# Mutational analysis of a minibinder against translation machinery-associated protein 16-like

The surface covered by the binder comprised one face of a target helix and a neighbouring loop region from much later in the chain, which together formed a hydrophobic patch bordered by charges. The target was translation machinery-associated protein 16-like from Hydroidolina, and the binder was a helical minibinder of 64 residues.

Target sequence: MPKAEKIKKGKSNKEIHPNSRKASQISKSIHKQEKKQKQKEHLNERQKALREKLFWFKCEIEPVKDKYSLIEVSELILKYINRFEKRIDEIEKLNKLNEELGRHGQAHSAEYSALKLVREKETNLINDGCFEAPDITNRVVVKVLRDWSGELKDLPKIKLKCFKKMSGNSEDNILQ

Starting binder sequence: NPSPSEVFKRYIEEAERVVKQEGLPFFALLPAIDAWDDNGGSLSDAQIKAIVEEGVAEARRLAQ

The two are predicted to dock like this:
Amino acid sequence: MPKAEKIKKGKSNKEIHPNSRKASQISKSIHKQEKKQKQKEHLNERQKALREKLFWFKCEIEPVKDKYSLIEVSELILKYINRFEKRIDEIEKLNKLNEELGRHGQAHSAEYSALKLVREKETNLINDGCFEAPDITNRVVVKVLRDWSGELKDLPKIKLKCFKKMSGNSEDNILQ
Amino acid sequence: NPSPSEVFKRYIEEAERVVKQEGLPFFALLPAIDAWDDNGGSLSDAQIKAIVEEGVAEARRLAQ
């Protein structure tokens, strides 16, 4: 009755040593998976950022207006670019108060810097004619945007166009 | 019985109406839409109601 054989079943308790070839191959596979996962997360973040922007336009368009002129689109885009002005002003007022009270450091410095950077980048885009927004000069796009539920799957159905800032200055100022 | 997609659309459209009527921040609804998207129609009617109502509740909290 070889019960000792079962208890001492020649099971080696050898662990996989660090730096083995198998451990190296597993490590390389993990790093490749991490890179692919980061790429998916980055793409998803871009899609959600675009969705947030287009949802803003969805909520700002008028309920019964068929389409928008280029000047009206420009005005909406400027309103969008300035969407953080209240928060920026709040941070600036807090920092000014803290400075007057002799306190050191800046409140919300990372948020403040990020908001100002976004505003600057978006302002440059509209000035250069590179600001992407829903093409609401087209009545079909207005309807698609109005009927959109905000779901990511339907995001590609919303036609985008690049817009440039349109001045309120008319050619009437040129007539002398 | 309505599909989960029809239930979600009904709740989100009602939430949009409430947010607009009360002057609440409409971007507060985006996390509910994200949760719906992430679960791909696998939510029960009660779960759909809960995520959308939480969006409205958050919008009200932010407005205060």
């Amino acid at each position: 009755m070889p019960k000792a054989e079962k208890i001492k079943k020649g099971k080696s308790n050898k662990e996989i040593h660090p730096n083995s070839r198998k451990a190296s191959q597993i490590s390389k596979s993990i790093h490749k998976q991490e890179k692919k996962q980061k790429q998916k997360e980055h793409l998803n973040e871009r899609q959600k950022a675009l969705r947030e922007k287009l949802f803003w336009f969805k909520c700002e368009i008028e309920p019964v207006k068929d389409k928008y002129s280029l000047i009206e689109v420009s005005e909406l885009i400027l309103k969008y670019i300035n969407r953080f002005e209240k928060r920026i002003d709040e941070i600036e007022k807090l920092n000014k108060l803290n400075e007057e009270l002799g306190r050191h450091g800046q409140a919300h410095s990372a948020e403040y810097s990020a908001l100002k950077l976004v505003r600057e980048k978006e302002t440059n885009l509209i000035n250069d004619g590179c600001f992407e927004a829903p093409d609401i000069t087209n009545r079909v796009v207005v309807k698609v945007l109005r009927d959109w539920s905000g779901e990511l799957k339907d995001l590609p159905k919303i036609k985008l166009k690049c817009f440039k800032k349109m001045s309120g200055n008319s050619e009437d100022n040129i007539l002398q | 019985n309505p599909s989960p997609s029809e239930v979600f659309k009904r709740y989100i459209e009602e939430a949009e109406r409430v947010v607009k009527q009360e002057g609440l921040p409409f971007f507060a609804l985006l996390p509910a839409i994200d949760a719906w998207d992430d679960n791909g129609g696998s939510l029960s009617d009660a779960q759909i109601k809960a995520i959308v109502e939480e969006g409205v509740a958050e919008a009200r909290r932010l407005a205060q």

All structures and effects on binding were computed, and none has been tested experimentally.

In the starting model, F26, L30 and I33 of binder helix 2 surrounded target F55. On the same helix, D34 and D37 formed salt bridges with target R51, and W36 hydrogen-bonded to target E151. Helix 1 contributed F8, resting against target E151, and E16, paired with target K58. Each trial introduced mutations into the best design so far, termed the template.

1. Carrying E16K+F26L, the binder was predicted to interact with the target far more weakly than the template did. E16 on helix 1 had paired with target K58, and F26 on helix 2 had covered target F55 and C59. The variant could not be placed reliably, so the costs of reversing a charge and removing an aromatic ring could not be separated.

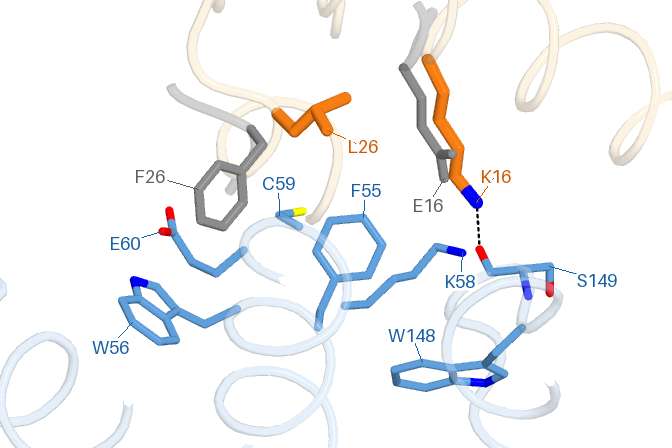
E16K+F26L near target F55, K58 and C59, with old side chains in gray, new ones in orange and target residues in blue. Each close-up shows one of several predicted models, with close polar atoms joined by dashes; only those that persist from model to model count as bonds in the text.

2. Benchmarked against the template, the L30I+I33V variant ranked lower for predicted binding. On helix 2, I30 kept the leucine's contacts with target E52 and F55. V33 still touched target G150 but exchanged F55 for R51. Valine is one carbon shorter than isoleucine, and its failure to reach the aromatic ring was a plausible cause, although neither mutation was tested alone.

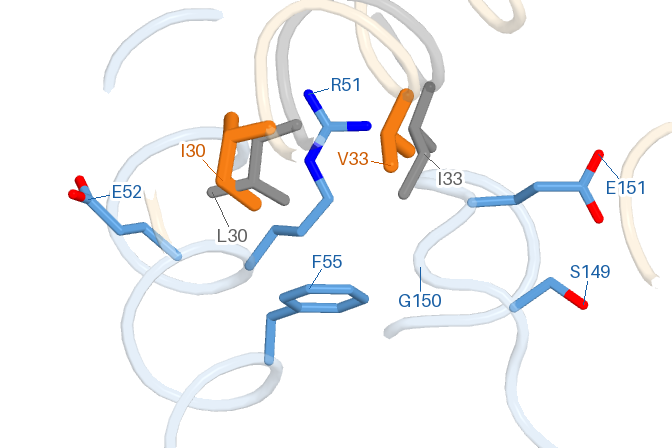
L30I+I33V beside target R51, E52, F55 and G150.

3. According to the prediction, the F8Y+D37P variant bound far worse than the template, and no dependable binding mode emerged. Binder F8 had lain against target E151, while D37 had engaged both target R51 and the backbone of L152. Proline can make neither polar interaction and tends to distort helices, which made it the likelier culprit, though a cost from the tyrosine was not excluded.

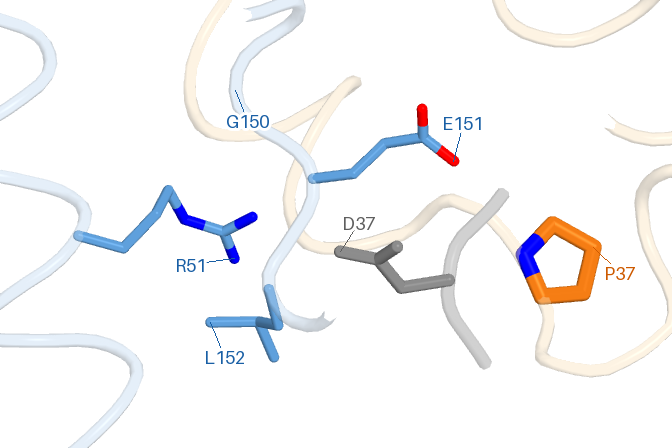
D37P near target R51, E151 and L152, with the variant superimposed on the template's pose.

4. Once I33H+W36R was introduced, the modelled interaction was severely undermined. The template had used I33 to cover target F55 and G150, and W36 to pack against and hydrogen-bond with target E151. The variant's position was too uncertain to assign contacts. Arginine might in principle pair with a glutamate, but replacing two large hydrophobic groups on helix 2 with polar ones probably sacrificed too much packing.

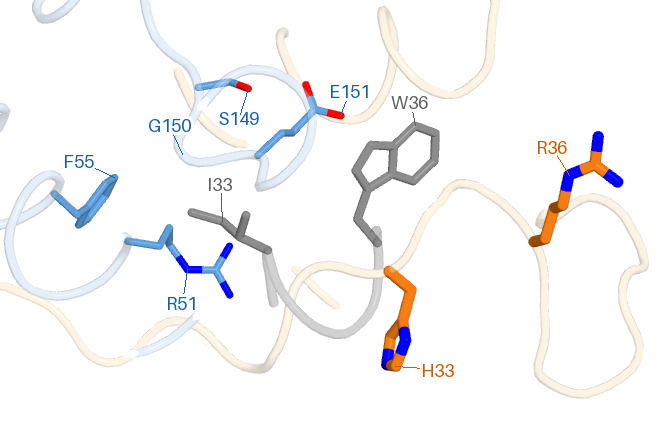
I33H+W36R near target F55, G150 and E151, with the variant laid onto the template's pose.

5. The model indicated that E16K alone weakened the interface. The salt bridge to target K58 gave way to two neighbouring positive charges, and new packing of binder K16 on target C59 and binder L30 on target R51 apparently did not offset the repulsion. The loss was smaller than in trial 1, suggesting that F26L had added to the damage there.

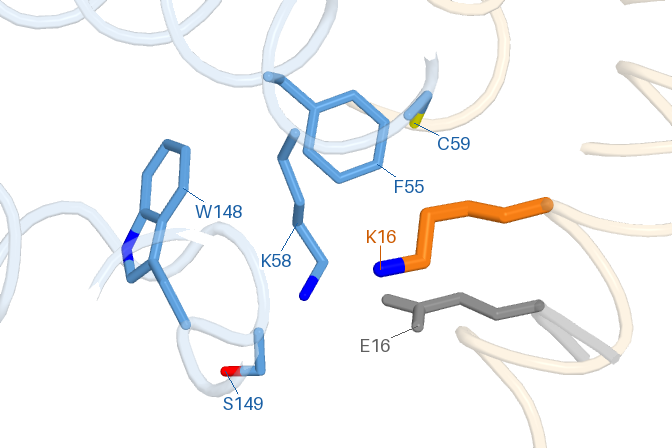
E16K beside target K58 and C59.

6. With K9R+E13N, the binder formed a far stronger predicted interaction than the template, and the variant became the new template. Neither original helix 1 residue had made a persistent contact, nor did N13. R9, however, formed salt bridges with target E151 and D154, despite lying near the positive K153. Arginine's broad guanidinium group can engage several acceptors at once, which may explain the gain, although the pair was not separated.

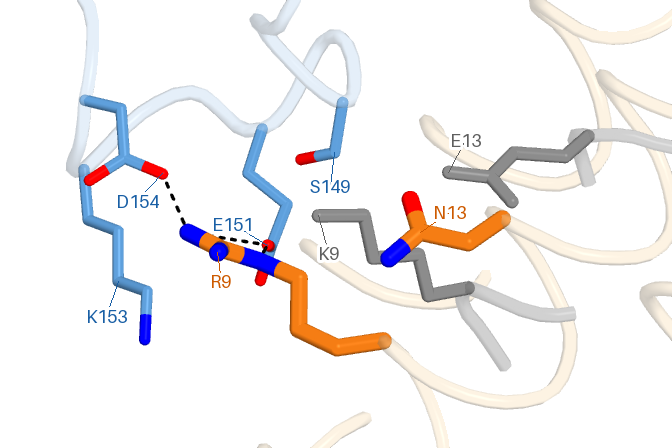
K9R+E13N with target E151, K153 and D154.

7. Set against the new template, I33L+D37Q ranked far lower for computed binding. L33 still touched target F55 and G150 and added contacts with R51, including a backbone hydrogen bond. The neutral Q37 lay against target K48 and L152 but lacked the aspartate's salt bridge to R51 and its bond to the L152 backbone. The binder also shifted, separating its F27, L30 and D34 from their packing partners, target W56, F55 and K48 respectively. Lost anchoring and altered shape may both have contributed.

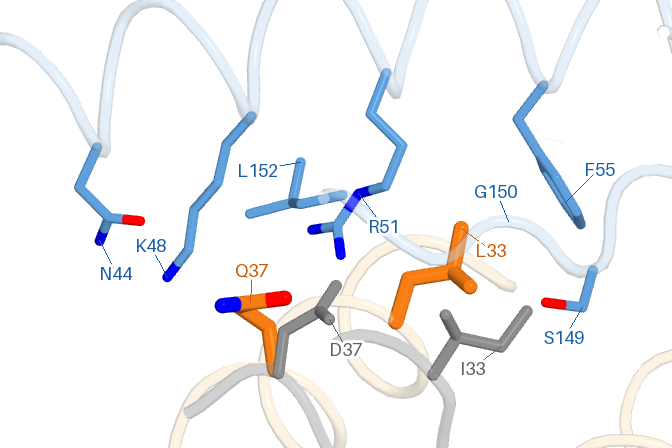
I33L+D37Q among target K48, R51, F55 and L152.

8. The R9F+D37E variant was predicted to bind far worse than the template and had no well-defined placement. Phenylalanine could not reproduce the salt bridges from binder R9 to target E151 and D154. Glutamate preserved the charge facing target R51 while lengthening the side chain. The first change was chemically the more drastic, but this trial alone could not apportion the loss.

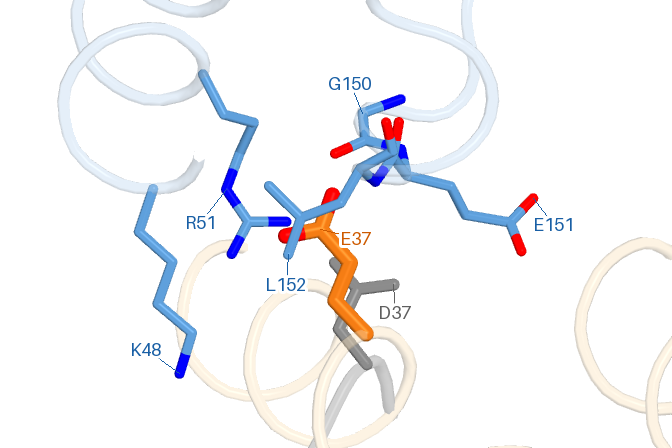
D37E near target R51, E151 and L152, with the variant overlaid on the template's pose.

9. After I33F+D37T was made, the computed interaction was greatly weakened, leaving no trustworthy arrangement to inspect. A phenyl ring may have been too bulky for the space that binder I33 had filled between target F55 and G150. Threonine, being uncharged, also could not replace the salt bridge from binder D37 to target R51.

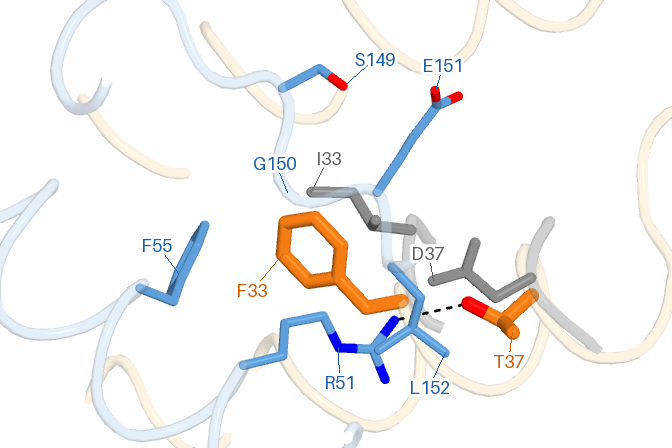
I33F+D37T near target R51, F55, G150 and L152.

10. Modelling showed I33T alone sharply weakening the interface, with the binder no longer reliably positioned. Threonine branches like isoleucine but is smaller and carries a hydroxyl group. This trial isolated position 33 and suggested that the surface formed by target F55 and G150 required a nonpolar partner of sufficient length.

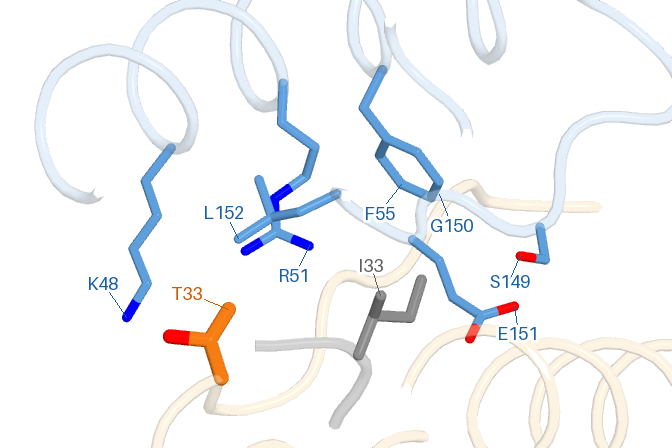
I33T near target F55 and G150, with the variant placed on the template's pose.

11. Bearing F27L+I33R, the binder was expected to engage the target far more weakly than the template. F27 on helix 2 had spread across target E52, F55, W56 and C59, and leucine offered less surface. Arginine meanwhile brought a long, charged group to the nonpolar site of I33. Either could have been harmful, and the modelled complex was too uncertain to distinguish them.

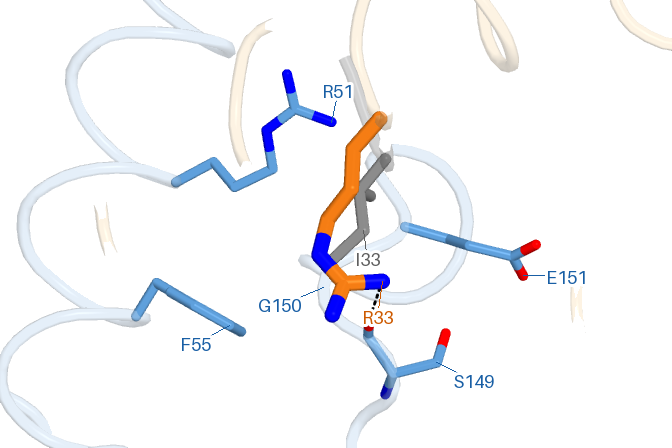
I33R near target R51, F55 and G150.

12. Compared with the template, E16A+K20R ranked higher for predicted binding and was carried forward. On helix 1, A16 gave up the salt bridge and only grazed target K58 and C59. Whereas K20 had made no lasting contact, R20 lay against target C59 and E62 and hydrogen-bonded to the backbone of E60 and I61. The binder shifted, bringing F8 and R9 onto target S149 and I12 onto target F55. R9 moved away from target E151 and K153, and F27 from target W56. The new contacts apparently outweighed those lost, so the salt bridge at position 16 was dispensable in this combination.

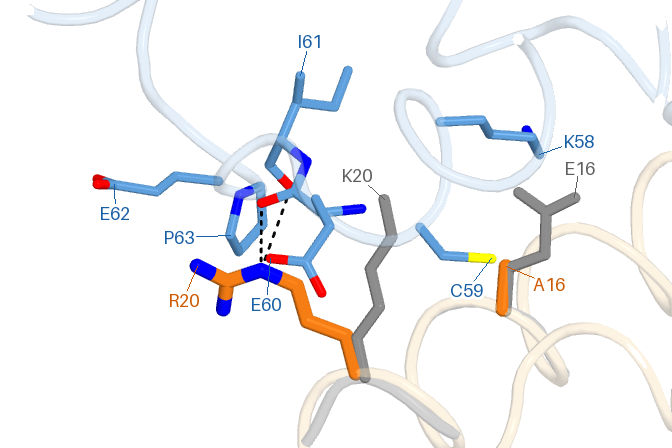
E16A+K20R along target K58 to P63, with the old binder laid onto the new pose.

13. By the prediction, F8G+L29Y bound far worse than this template. G8 lost the phenylalanine's packing on target S149 and E151, and the hydrogen bond from binder W36 to target E151 disappeared. On helix 2, Y29 retained the leucine's contact with target F55 and added C59, while binder S3, P4 and A16 also gained contacts. These additions seemingly could not compensate for stripping an aromatic side chain from helix 1, although the bulkier tyrosine may have carried its own cost.

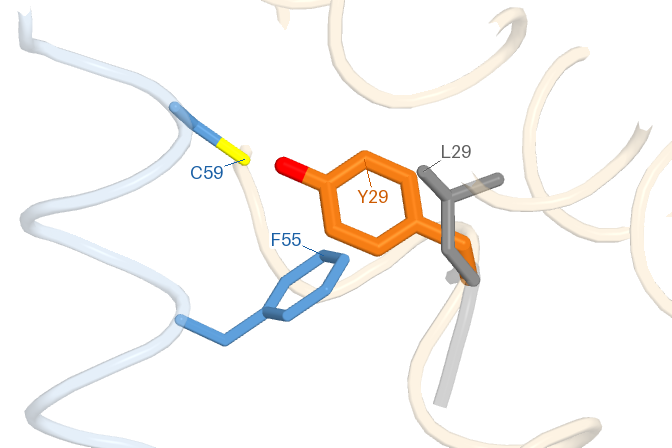
L29Y beside target F55 and C59.

14. Once R20N was made, the predicted interaction remained about as strong as in the template, which was retained. The shorter asparagine replaced the arginine's contacts along target C59 to E62 with a hydrogen bond to the C59 backbone. A polar side chain able to reach this stretch of backbone may therefore have sufficed, even without a positive charge.

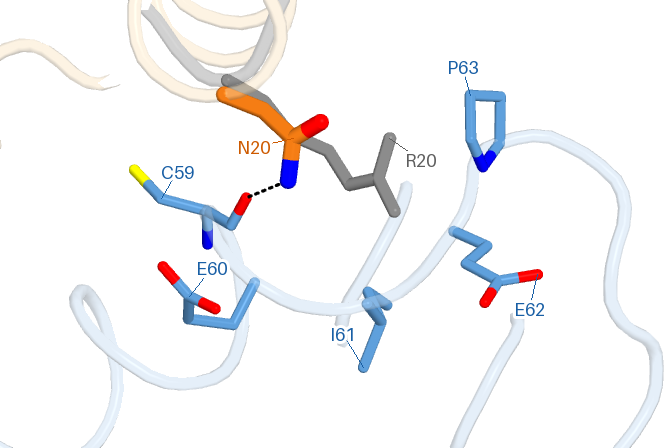
R20N alongside target C59 to P63.

15. The model indicated that D37E strengthened the interface, and this variant became the template. In the preceding template, binder D37 no longer held its earlier partners and merely sat near the like-charged target E151. E37 remained near that charge but recovered the salt bridge to target R51 and the hydrogen bond to the L152 backbone, while packing against E151 and L152. The extra methylene presumably supplied the reach needed after the binder had shifted. The loss in trial 8 may thus have reflected R9F or the earlier geometry.

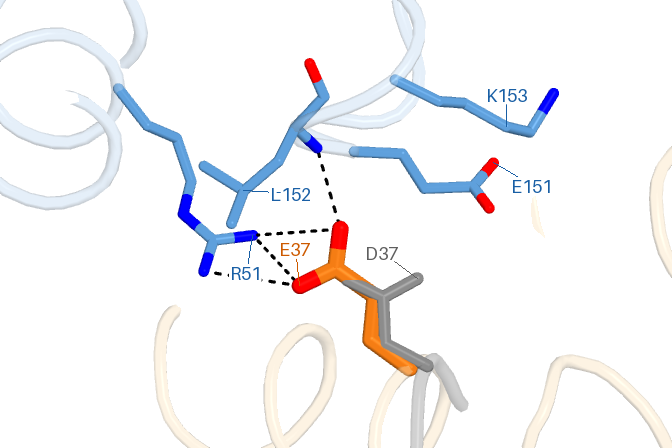
D37E with target R51, E151 and L152.

16. Carrying R9T+Q64E, the binder roughly matched the template in predicted binding, and the mutations were not kept. By this stage R9 only packed against target S149, which threonine also did, so its charge appeared to matter little in this pose. Binder position 64, in a loop, made no persistent contact with either side chain. Binder F8, N13 and R20 lost contacts with target E151, D147 and I61 respectively, without evident cost.

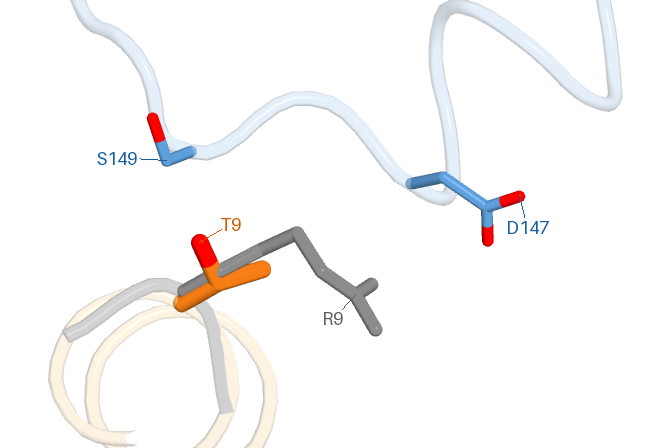
R9T near target D147 and S149.

17. Benchmarked against the template, N13I+L30E ranked lower for modelled binding. Binder N13 had by now acquired hydrogen bonds to target K58 and the D147 backbone, whereas I13 merely packed against K58 and C59. E30 abandoned the leucine's partners, target E52 and F55, for K48 and a salt bridge with R51. The binder shifted, gaining some helix 1 contacts and losing others. The added ion pair seemed a poor exchange for hydrogen bonds and hydrophobic cover, though neither mutation was isolated.

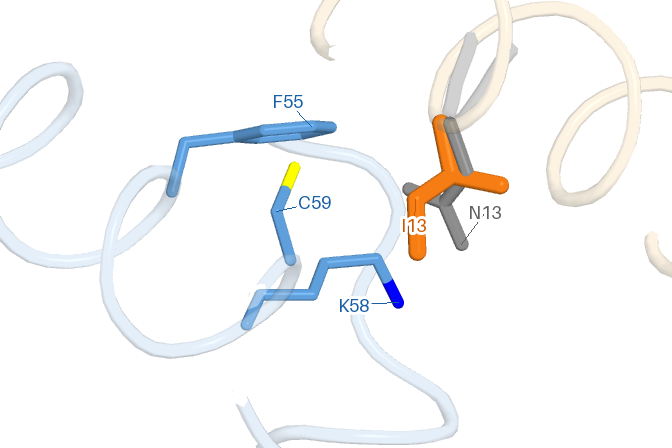
N13I near target F55, K58 and C59, with the old binder superimposed on the new pose.

18. According to the prediction, N13S+E37K bound worse than the template. S13 kept the hydrogen bond to target K58 but not that to the D147 backbone. K37 only brushed target L152, losing both the backbone bond and the salt bridge to R51, and contacts around binder R20 were rearranged. Reversing the charge facing R51 was the more probable cause, although the serine may have contributed.

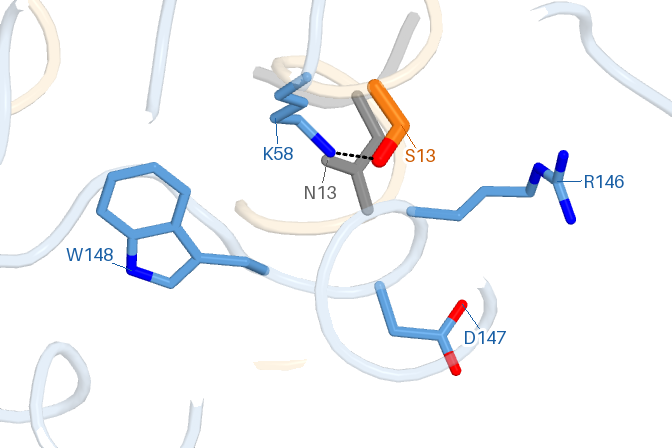
N13S near target K58 and D147.

The best design overall was that of trial 15, which carried K9R+E13N+E16A+K20R+D37E. It was predicted to bind far better than the starting design, and its interface was modelled with confidence.

Final binder sequence: NPSPSEVFRRYINEAARVVRQEGLPFFALLPAIDAWEDNGGSLSDAQIKAIVEEGVAEARRLAQ

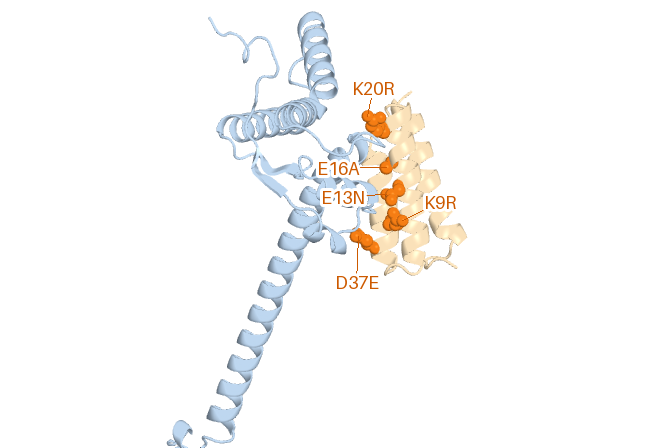
The final complex, with the target in pale blue, the binder in pale orange and side chains that differ from the start as orange spheres.

Taken together, the predictions favoured a binder that enclosed target F55 in hydrophobic side chains, here I12, F26, L29, L30 and I33. Isoleucine was preferred at position 33, since every variant that replaced it fared worse, although only threonine was tested alone. Aromatic residues at binder positions 8 and 36 covered the target loop around S149 and E151, and the paired mutations that altered them were all unfavourable.

Around this core, the models favoured acidic residues at binder positions 34 and 37, facing target K48 and R51, with glutamate suiting 37 in the final pose. On helix 1 they favoured hydrogen-bonding side chains at 13 and 20 that could reach the target backbone, and accepted alanine at 16 and either arginine or threonine at 9. They argued against lysine opposite target K58 or R51, proline or glycine at helical contact positions, and polar or charged substitutions in the cluster around target F55.